Biochemist: A histidine sits in a loop between helices on our target, the Pseudomonas pyocin activator protein PrtN. The binder is an antibody Fv.

Target: MKTAFILMAQYDGLAVIPLGRVCADYFPHLSPTKMKIKIACGEIRLPLIAMERSQKSSRGVHVADLAEYIDARRAEAQKGM

Starting design: VH: QVQLVQSGGGLVKPGGSLRLSCAASGFTISGYFMSWIRQAPGKGLEWVSDIDSPGGYKEYADFVKGRLTISRDNVKNSMYLHMNSLRVEDTAVYYCARDDSSYEVWGQGTLVTVSA VL: EIVMTQSPGTLSLSPGETATLSCRASQMVDEYDLAWYQQRRGQAPRLLIYGASRRATDTPDRFRGSGSGTDFILTISRLEPEDFAVYYCQYESDSSLTFGQGTKLEIK

A model of the two together, with the target as the first chain:
Amino acid sequence: MKTAFILMAQYDGLAVIPLGRVCADYFPHLSPTKMKIKIACGEIRLPLIAMERSQKSSRGVHVADLAEYIDARRAEAQKGM
Amino acid sequence: QVQLVQSGGGLVKPGGSLRLSCAASGFTISGYFMSWIRQAPGKGLEWVSDIDSPGGYKEYADFVKGRLTISRDNVKNSMYLHMNSLRVEDTAVYYCARDDSSYEVWGQGTLVTVSA
Amino acid sequence: EIVMTQSPGTLSLSPGETATLSCRASQMVDEYDLAWYQQRRGQAPRLLIYGASRRATDTPDRFRGSGSGTDFILTISRLEPEDFAVYYCQYESDSSLTFGQGTKLEIK
């Protein structure tokens, strides 16, 4: 089963997930603020989306990009087997 | 077990310097932001500084600007607070903390007393 | 700069009662950056609640966080003797962290 389908089921078909929710669900050691810093410096390869310019402090993650990130982390873990 | 063990506090005169140390055991700090929080006697908590996992991004509260420097040594699994030009109002217990989405792991605290 | 204001400053209750602690932000804040800490006398603070409503590891379920926007609440049901401590809310912004001034929960 594709990771993106699992995520769409988890998020009730939401295509862009608020960053705070992504952190709470998948990056429990990072606040949204620290997540933005790690993404900006290249430590986490996960595109951030601003849906509206008036939402300066609000960012989201496209479900396809989150799925790709999860799949890449799974592949990395499997190399150590 | 996961813990942070602090050292390096003490009594200094105004204008003096100290280096506080925070050593981690049970986990490696290399994946985490680390922070310093202080508490003056009988007062509330005040954030002092944080540092990202490689050490290139550092932030400081306005009241310590230019006087305190945060650093980390991921090989030694330790974080430091270099304190210079200390003032009486810097007297506090200084805590280090692992800086997850919130502060999940705290050190035991180190007392710094600045007195003539 | 965002200021976190806690109320009341001191709350006097008996074991078995329910405590309601308030934390108000000076402007709208992202609840995912909002946390609550307990500090017992002579100890380091301990994380209770993160993301406004999520219990940290080992936080008893009688501790419940709620709220959004500017108003956040920590509710402690069925108070036990060890719950009489100081409680701090904390908010993280892009460039700094701010604690509320604390609410002391003391035995009546």

How should I read the results?

Structural biologist: Every structure and outcome here is computed, and no affinity is measured. H: and L: mark the binder's heavy and light chains, each numbered sequentially; unprefixed residues are the target's. Each design is compared with the running best, initially the starting Fv, which has no reliable pose.

Biochemist: What comes of H:Tyr57→Phe, H:Asp100→Tyr, H:Ser101→Ala and L:Ser93→Gln?

Structural biologist: The predicted effect is negative. CDR-H3 trades polar side chains for more hydrophobic ones, but neither version docks convincingly, so contacts cannot explain it.

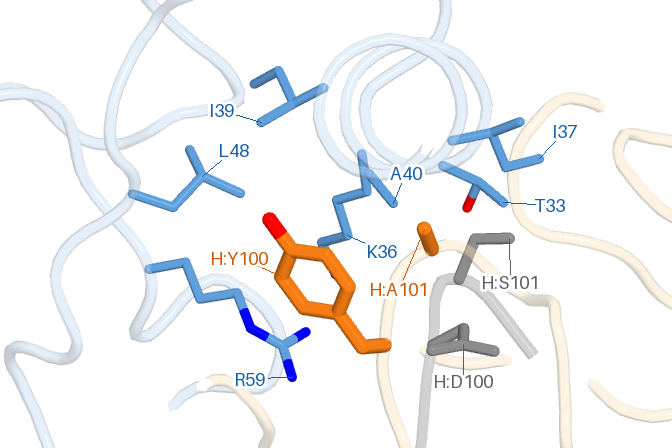
H:Ser101→Ala and H:Asp100→Tyr near Ile37 and Ala40, with the old binder overlaid on the new pose, old side chains gray, new ones orange and target residues blue. The close-ups each come from a single predicted structure, whose polar contacts are dashed; the text goes by what most predictions agree on, which may be fewer bonds.

Biochemist: And H:Phe33→Met with H:Ser101→Thr?

Structural biologist: That pair is disfavored by the calculation. CDR-H1 loses an aromatic ring and CDR-H3 gains a branched side chain, with the placement still uncertain.

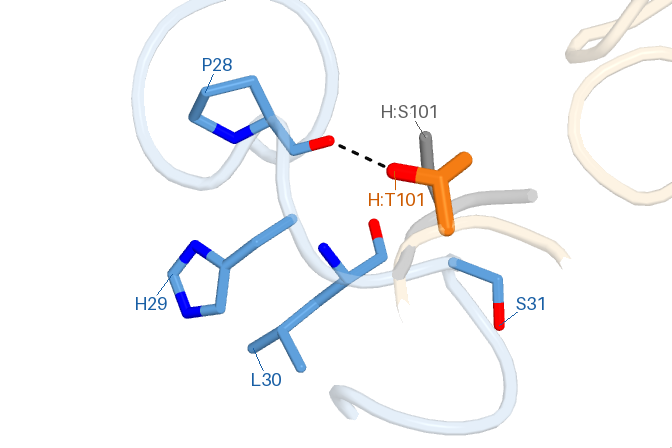
H:Ser101→Thr with Pro28, His29, Leu30 and Ser31.

Biochemist: How about H:Gly31→Pro, H:Tyr32→Phe, H:Pro54→Lys and H:Tyr57→Phe?

Structural biologist: This is a poorer predicted binder. Adding and removing prolines could reshape CDR-H1 and CDR-H2, but there is no trustworthy pose to check. The starting design remains the running best.

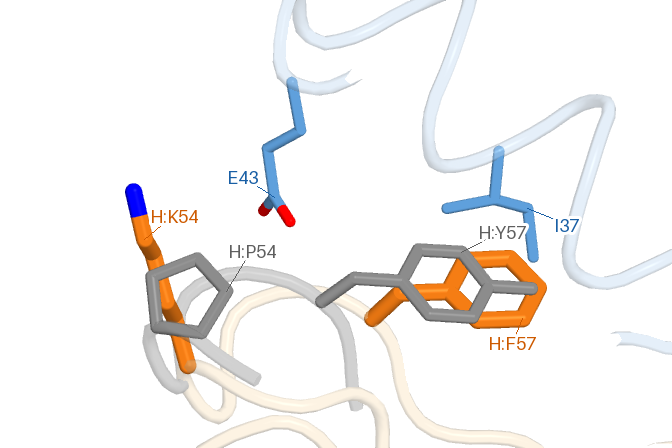
H:Tyr57→Phe and H:Pro54→Lys with Ile37 and Glu43.

Biochemist: What does H:Asp99→Glu do alone?

Structural biologist: The design is predicted to bind more tightly and becomes the running best. A defined pose appears, in which this CDR-H3 glutamate hydrogen-bonds to Ser31, packs against Lys34 and forms a salt bridge with it. The charge is unchanged, so the extra methylene probably supplies the necessary reach.

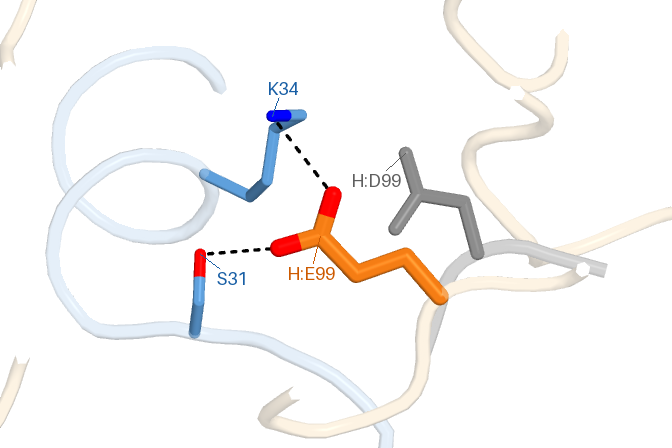
H:Asp99→Glu with Ser31 and Lys34.

Biochemist: What about H:Tyr32→Asn, L:Glu92→Arg and L:Asp94→Tyr?

Structural biologist: The Fv is predicted to bind much more weakly, and the pose dissolves. H:Tyr32 had rested against His29. In CDR-L3, L:Glu92 had paired with Lys34, hydrogen-bonded to Ser31 and touched Thr33, while L:Asp94 paired with Lys36. Removing acids and adding arginine opposite lysines is plausibly costly, though no substitution is isolated.

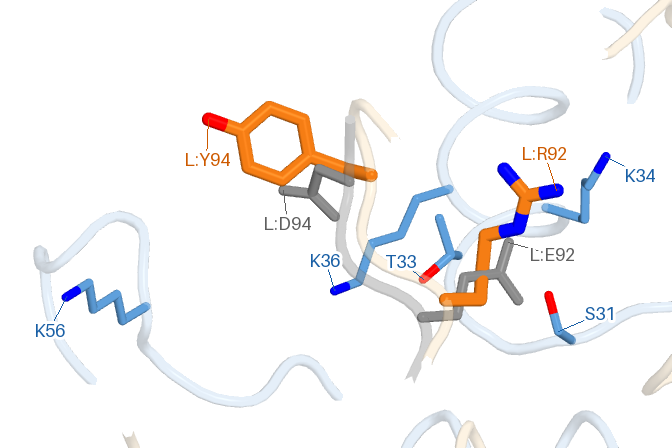
L:Glu92→Arg and L:Asp94→Tyr with Ser31, Thr33, Lys34 and Lys36.

Biochemist: How do H:Gly31→Asn and L:Leu97→Lys fare?

Structural biologist: They are computed to be unfavorable, with no dependable pose. H:Gly31 had no lasting contact and L:Leu97 only grazed Lys34, so the old contacts explain little.

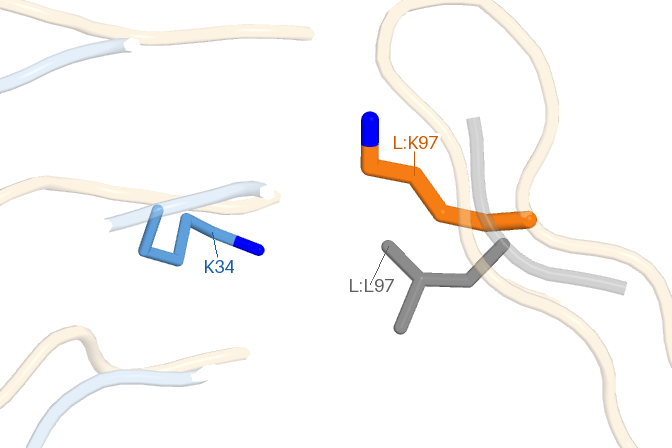
L:Leu97→Lys with Lys34.

Biochemist: And just H:Tyr32→Trp?

Structural biologist: Binding is predicted to be weaker. Tyrosine lay against His29, whereas tryptophan leaves the docking uncertain. The larger ring may not fit this arrangement.

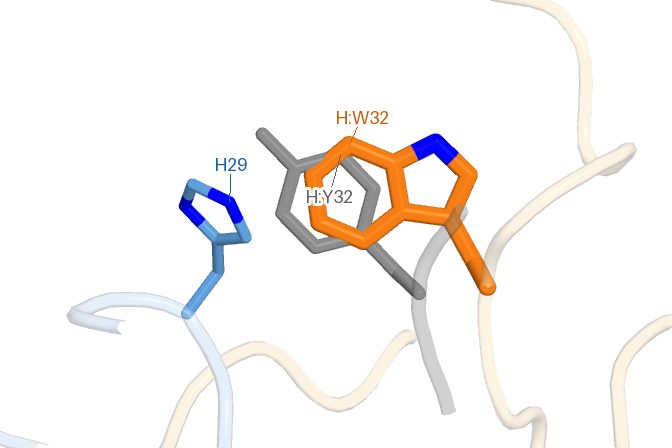
H:Tyr32→Trp with His29.

Biochemist: What happens with H:Asp52→His and H:Pro54→Trp in CDR-H2?

Structural biologist: The calculation disfavors them. H:Asp52 sat near the like-charged Glu43, which H:Pro54 brushed. Removing that acid seems helpful, yet the pose becomes unreliable. Either new ring could be responsible.

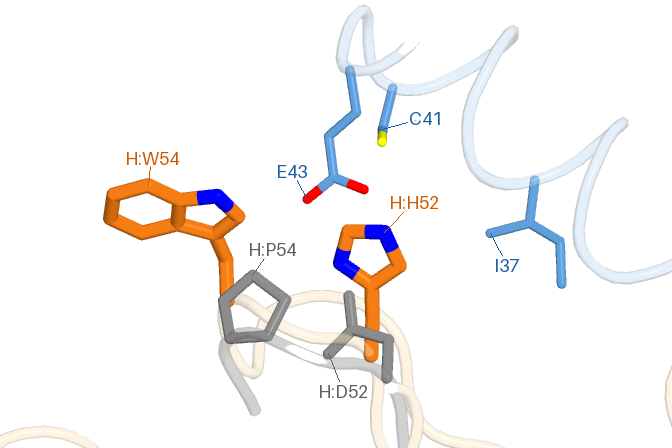
H:Asp52→His and H:Pro54→Trp with Ile37, Cys41 and Glu43.

Biochemist: Suppose we take H:Tyr32→Glu, H:Ser53→Thr, H:Asp100→Asn and H:Ser101→Val?

Structural biologist: The predicted effect is negative, and no firm pose survives. Previously H:Tyr32 met His29, H:Ser53 skimmed Lys38, and H:Asp100 and H:Ser101 made backbone hydrogen bonds to Ser31 and Pro28, respectively. Such bonds depend on loop shape, which these substitutions might disturb.

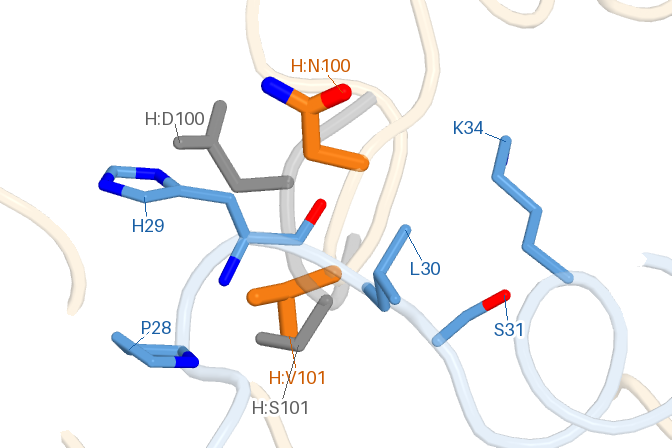
H:Asp100→Asn and H:Ser101→Val with the Pro28–Ser31 loop and Lys34.

Biochemist: What about H:Ser101→Arg with L:Ser96→Thr?

Structural biologist: This is a better predicted binder, and both substitutions join the running best. Serine's backbone bond to Pro28 gives way to arginine packing against Ala24 and Pro28, a surface its long side chain can cover. L:96 makes no persistent contact either way, so arginine is the likelier contributor, though it is not tested alone.

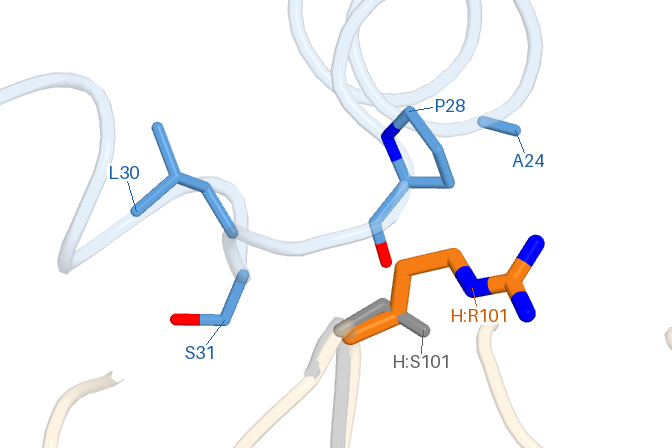
H:Ser101→Arg with Ala24, Pro28, Leu30 and Ser31.

Biochemist: And H:Tyr32→Thr, H:Arg101→Glu, L:Tyr32→Leu and L:Glu92→Thr?

Structural biologist: They are strongly disfavored by the calculation, which cannot place the Fv reliably. All four old residues touched the target: H:Tyr32 at His29, H:Arg101 at Ala24 and Pro28, L:Tyr32 at Pro18, Gly20 and Arg21, and L:Glu92 at Ser31, Thr33 and Lys34. Losing aromatic packing and a salt bridge together may be too much.

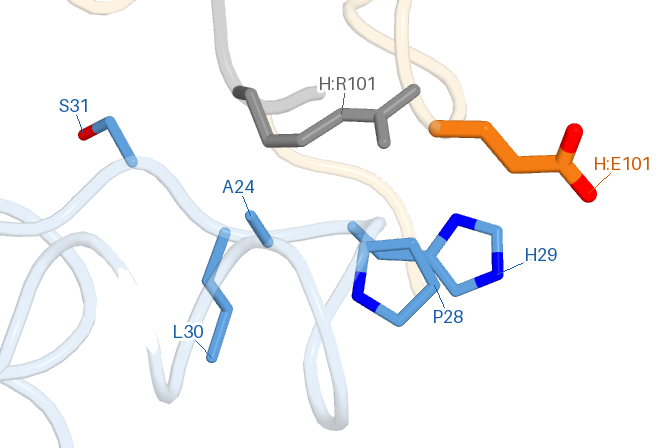
H:Arg101→Glu with Ala24 and the Pro28–Ser31 loop, the variant overlaid on the earlier pose.

Biochemist: What follows from H:Gly31→Asn, H:Asp52→Tyr and H:Tyr103→Glu?

Structural biologist: The design is predicted to bind far more tightly, and all three are kept. Where aspartate faced Glu43 with a like charge, H:Tyr52 hydrogen-bonds to it and packs against both it and Lys38. That looks like the main gain, since H:Asn31 only grazes Lys38 and H:103 has no stable contact before or after, but the credit remains an inference.

Elsewhere, H:Phe33 shifts from Leu30 to Ile37, and H:Glu99 loses its Ser31 bond. His29 leaves H:Tyr32 and gains packing and a backbone hydrogen bond with H:Arg101.

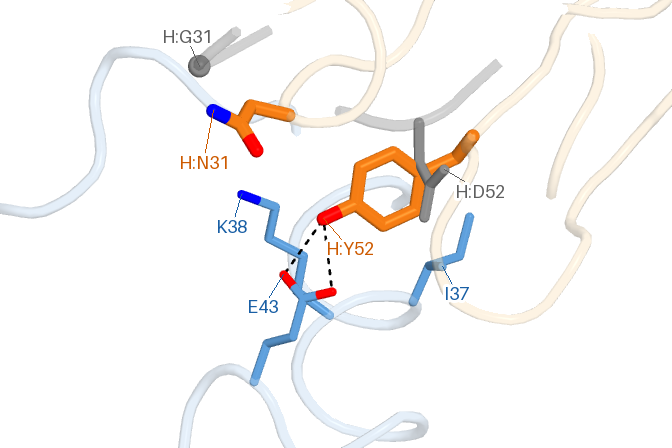
H:Asp52→Tyr and H:Gly31→Asn with Ile37, Lys38 and Glu43.

Biochemist: How about H:Tyr52→Gln, H:Tyr57→Phe and L:Leu97→Asn?

Structural biologist: The combination is computed to be unfavorable. Glutamine touches Ile37 but gives up tyrosine's contacts with Lys38 and Glu43, supporting the value of that ring and hydroxyl. H:Phe57 still meets Ile37, and L:97 loses its faint Lys34 contact. CDR-H3 also rearranges its packing along Pro28 and His29.

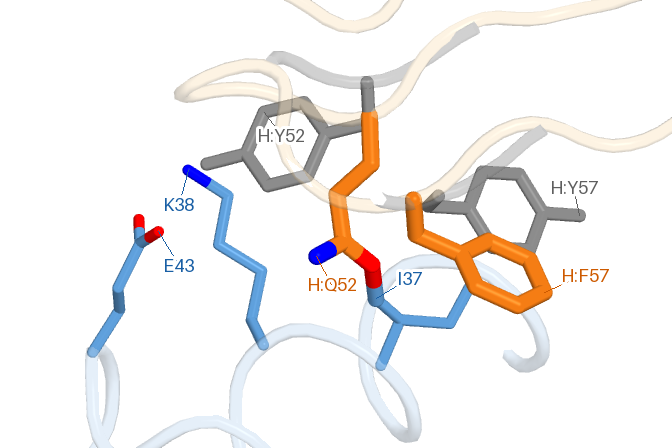
H:Tyr52→Gln and H:Tyr57→Phe with Ile37, Lys38 and Glu43.

Biochemist: And H:Tyr57→Lys with H:Ser102→Thr?

Structural biologist: Predicted binding is essentially unchanged, so neither is carried forward. Lysine packs against Ile37 as tyrosine did, presumably through its methylenes. Threonine keeps serine's His29 contact and adds Pro28. H:Tyr52 and H:Glu99 also pick up contacts, without net benefit.

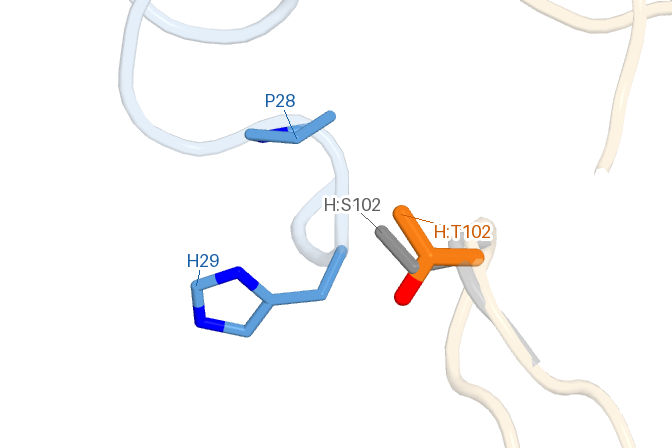
H:Ser102→Thr with Pro28 and His29.

Biochemist: What about H:Ile29→Phe, H:Gly55→Asn, H:Ser102→Thr and L:Leu97→Lys?

Structural biologist: The predicted effect is positive, making this the running best. H:102 moves from His29 to Pro28, which may suit threonine's methyl group. H:Tyr57 gains Lys34, H:Asp100 gains His29, and L:Tyr32 replaces L:Tyr50 against Ala24. However, H:29 and H:55 make no sustained contact before or after, and L:Lys97 puts a like charge near Lys34. The contacts do not fully explain the gain.

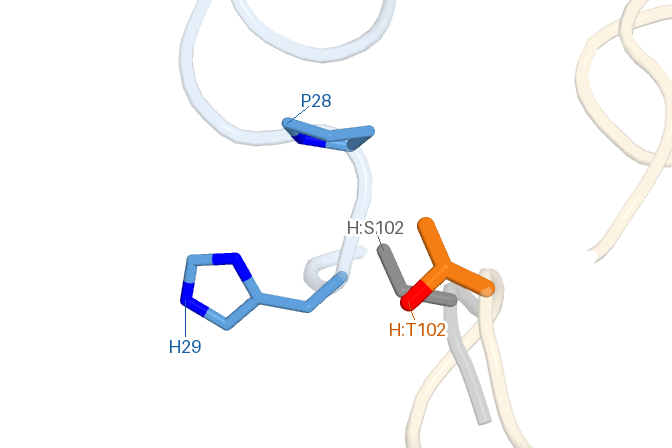
H:Ser102→Thr with Pro28 and His29.

Biochemist: Which design is best overall?

Structural biologist: That last one, a far better predicted binder than the start, with a confidently modelled interface.

Final design: VH: QVQLVQSGGGLVKPGGSLRLSCAASGFTFSNYFMSWIRQAPGKGLEWVSDIYSPNGYKEYADFVKGRLTISRDNVKNSMYLHMNSLRVEDTAVYYCAREDRTEEVWGQGTLVTVSA VL: EIVMTQSPGTLSLSPGETATLSCRASQMVDEYDLAWYQQRRGQAPRLLIYGASRRATDTPDRFRGSGSGTDFILTISRLEPEDFAVYYCQYESDSTKTFGQGTKLEIK

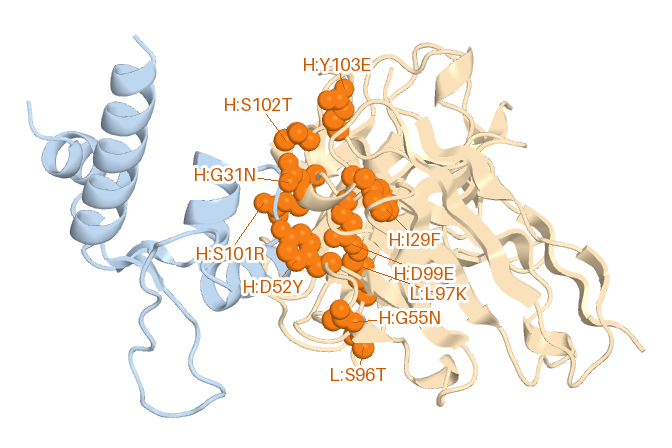
The final complex, with the target pale blue, the binder pale orange and side chains that differ from the start as orange spheres.

Biochemist: So what does this target want?

Structural biologist: The predictions favor acids around its lysines. H:Asp50, H:Glu99 and L:Glu92 pair with Lys34, and L:Asp94 with Lys36. Glutamate over aspartate at H:99 is the one gain isolated to a single substitution.

They also favor aromatics along the helices: H:Phe33 against Lys34, Ile37 and Lys38, H:Tyr52 reaching Lys38 and Glu43, and L:Tyr32 over Gly20, Arg21 and Ala24. H:57 packs against Ile37 and appears less selective. The long H:Arg101 follows the Pro28–Ser31 loop and hydrogen-bonds to its backbone, flanked by H:Asp100 and H:Thr102, while L:Arg54 pairs with Asp25.

The calculations discourage tryptophan at H:32 and, judging from combined substitutions, stripping the CDR-L3 acids or placing an acid at H:52 or H:101. H:Asn31 and L:Lys97 each appear in both favored and disfavored designs, so neither is an established requirement.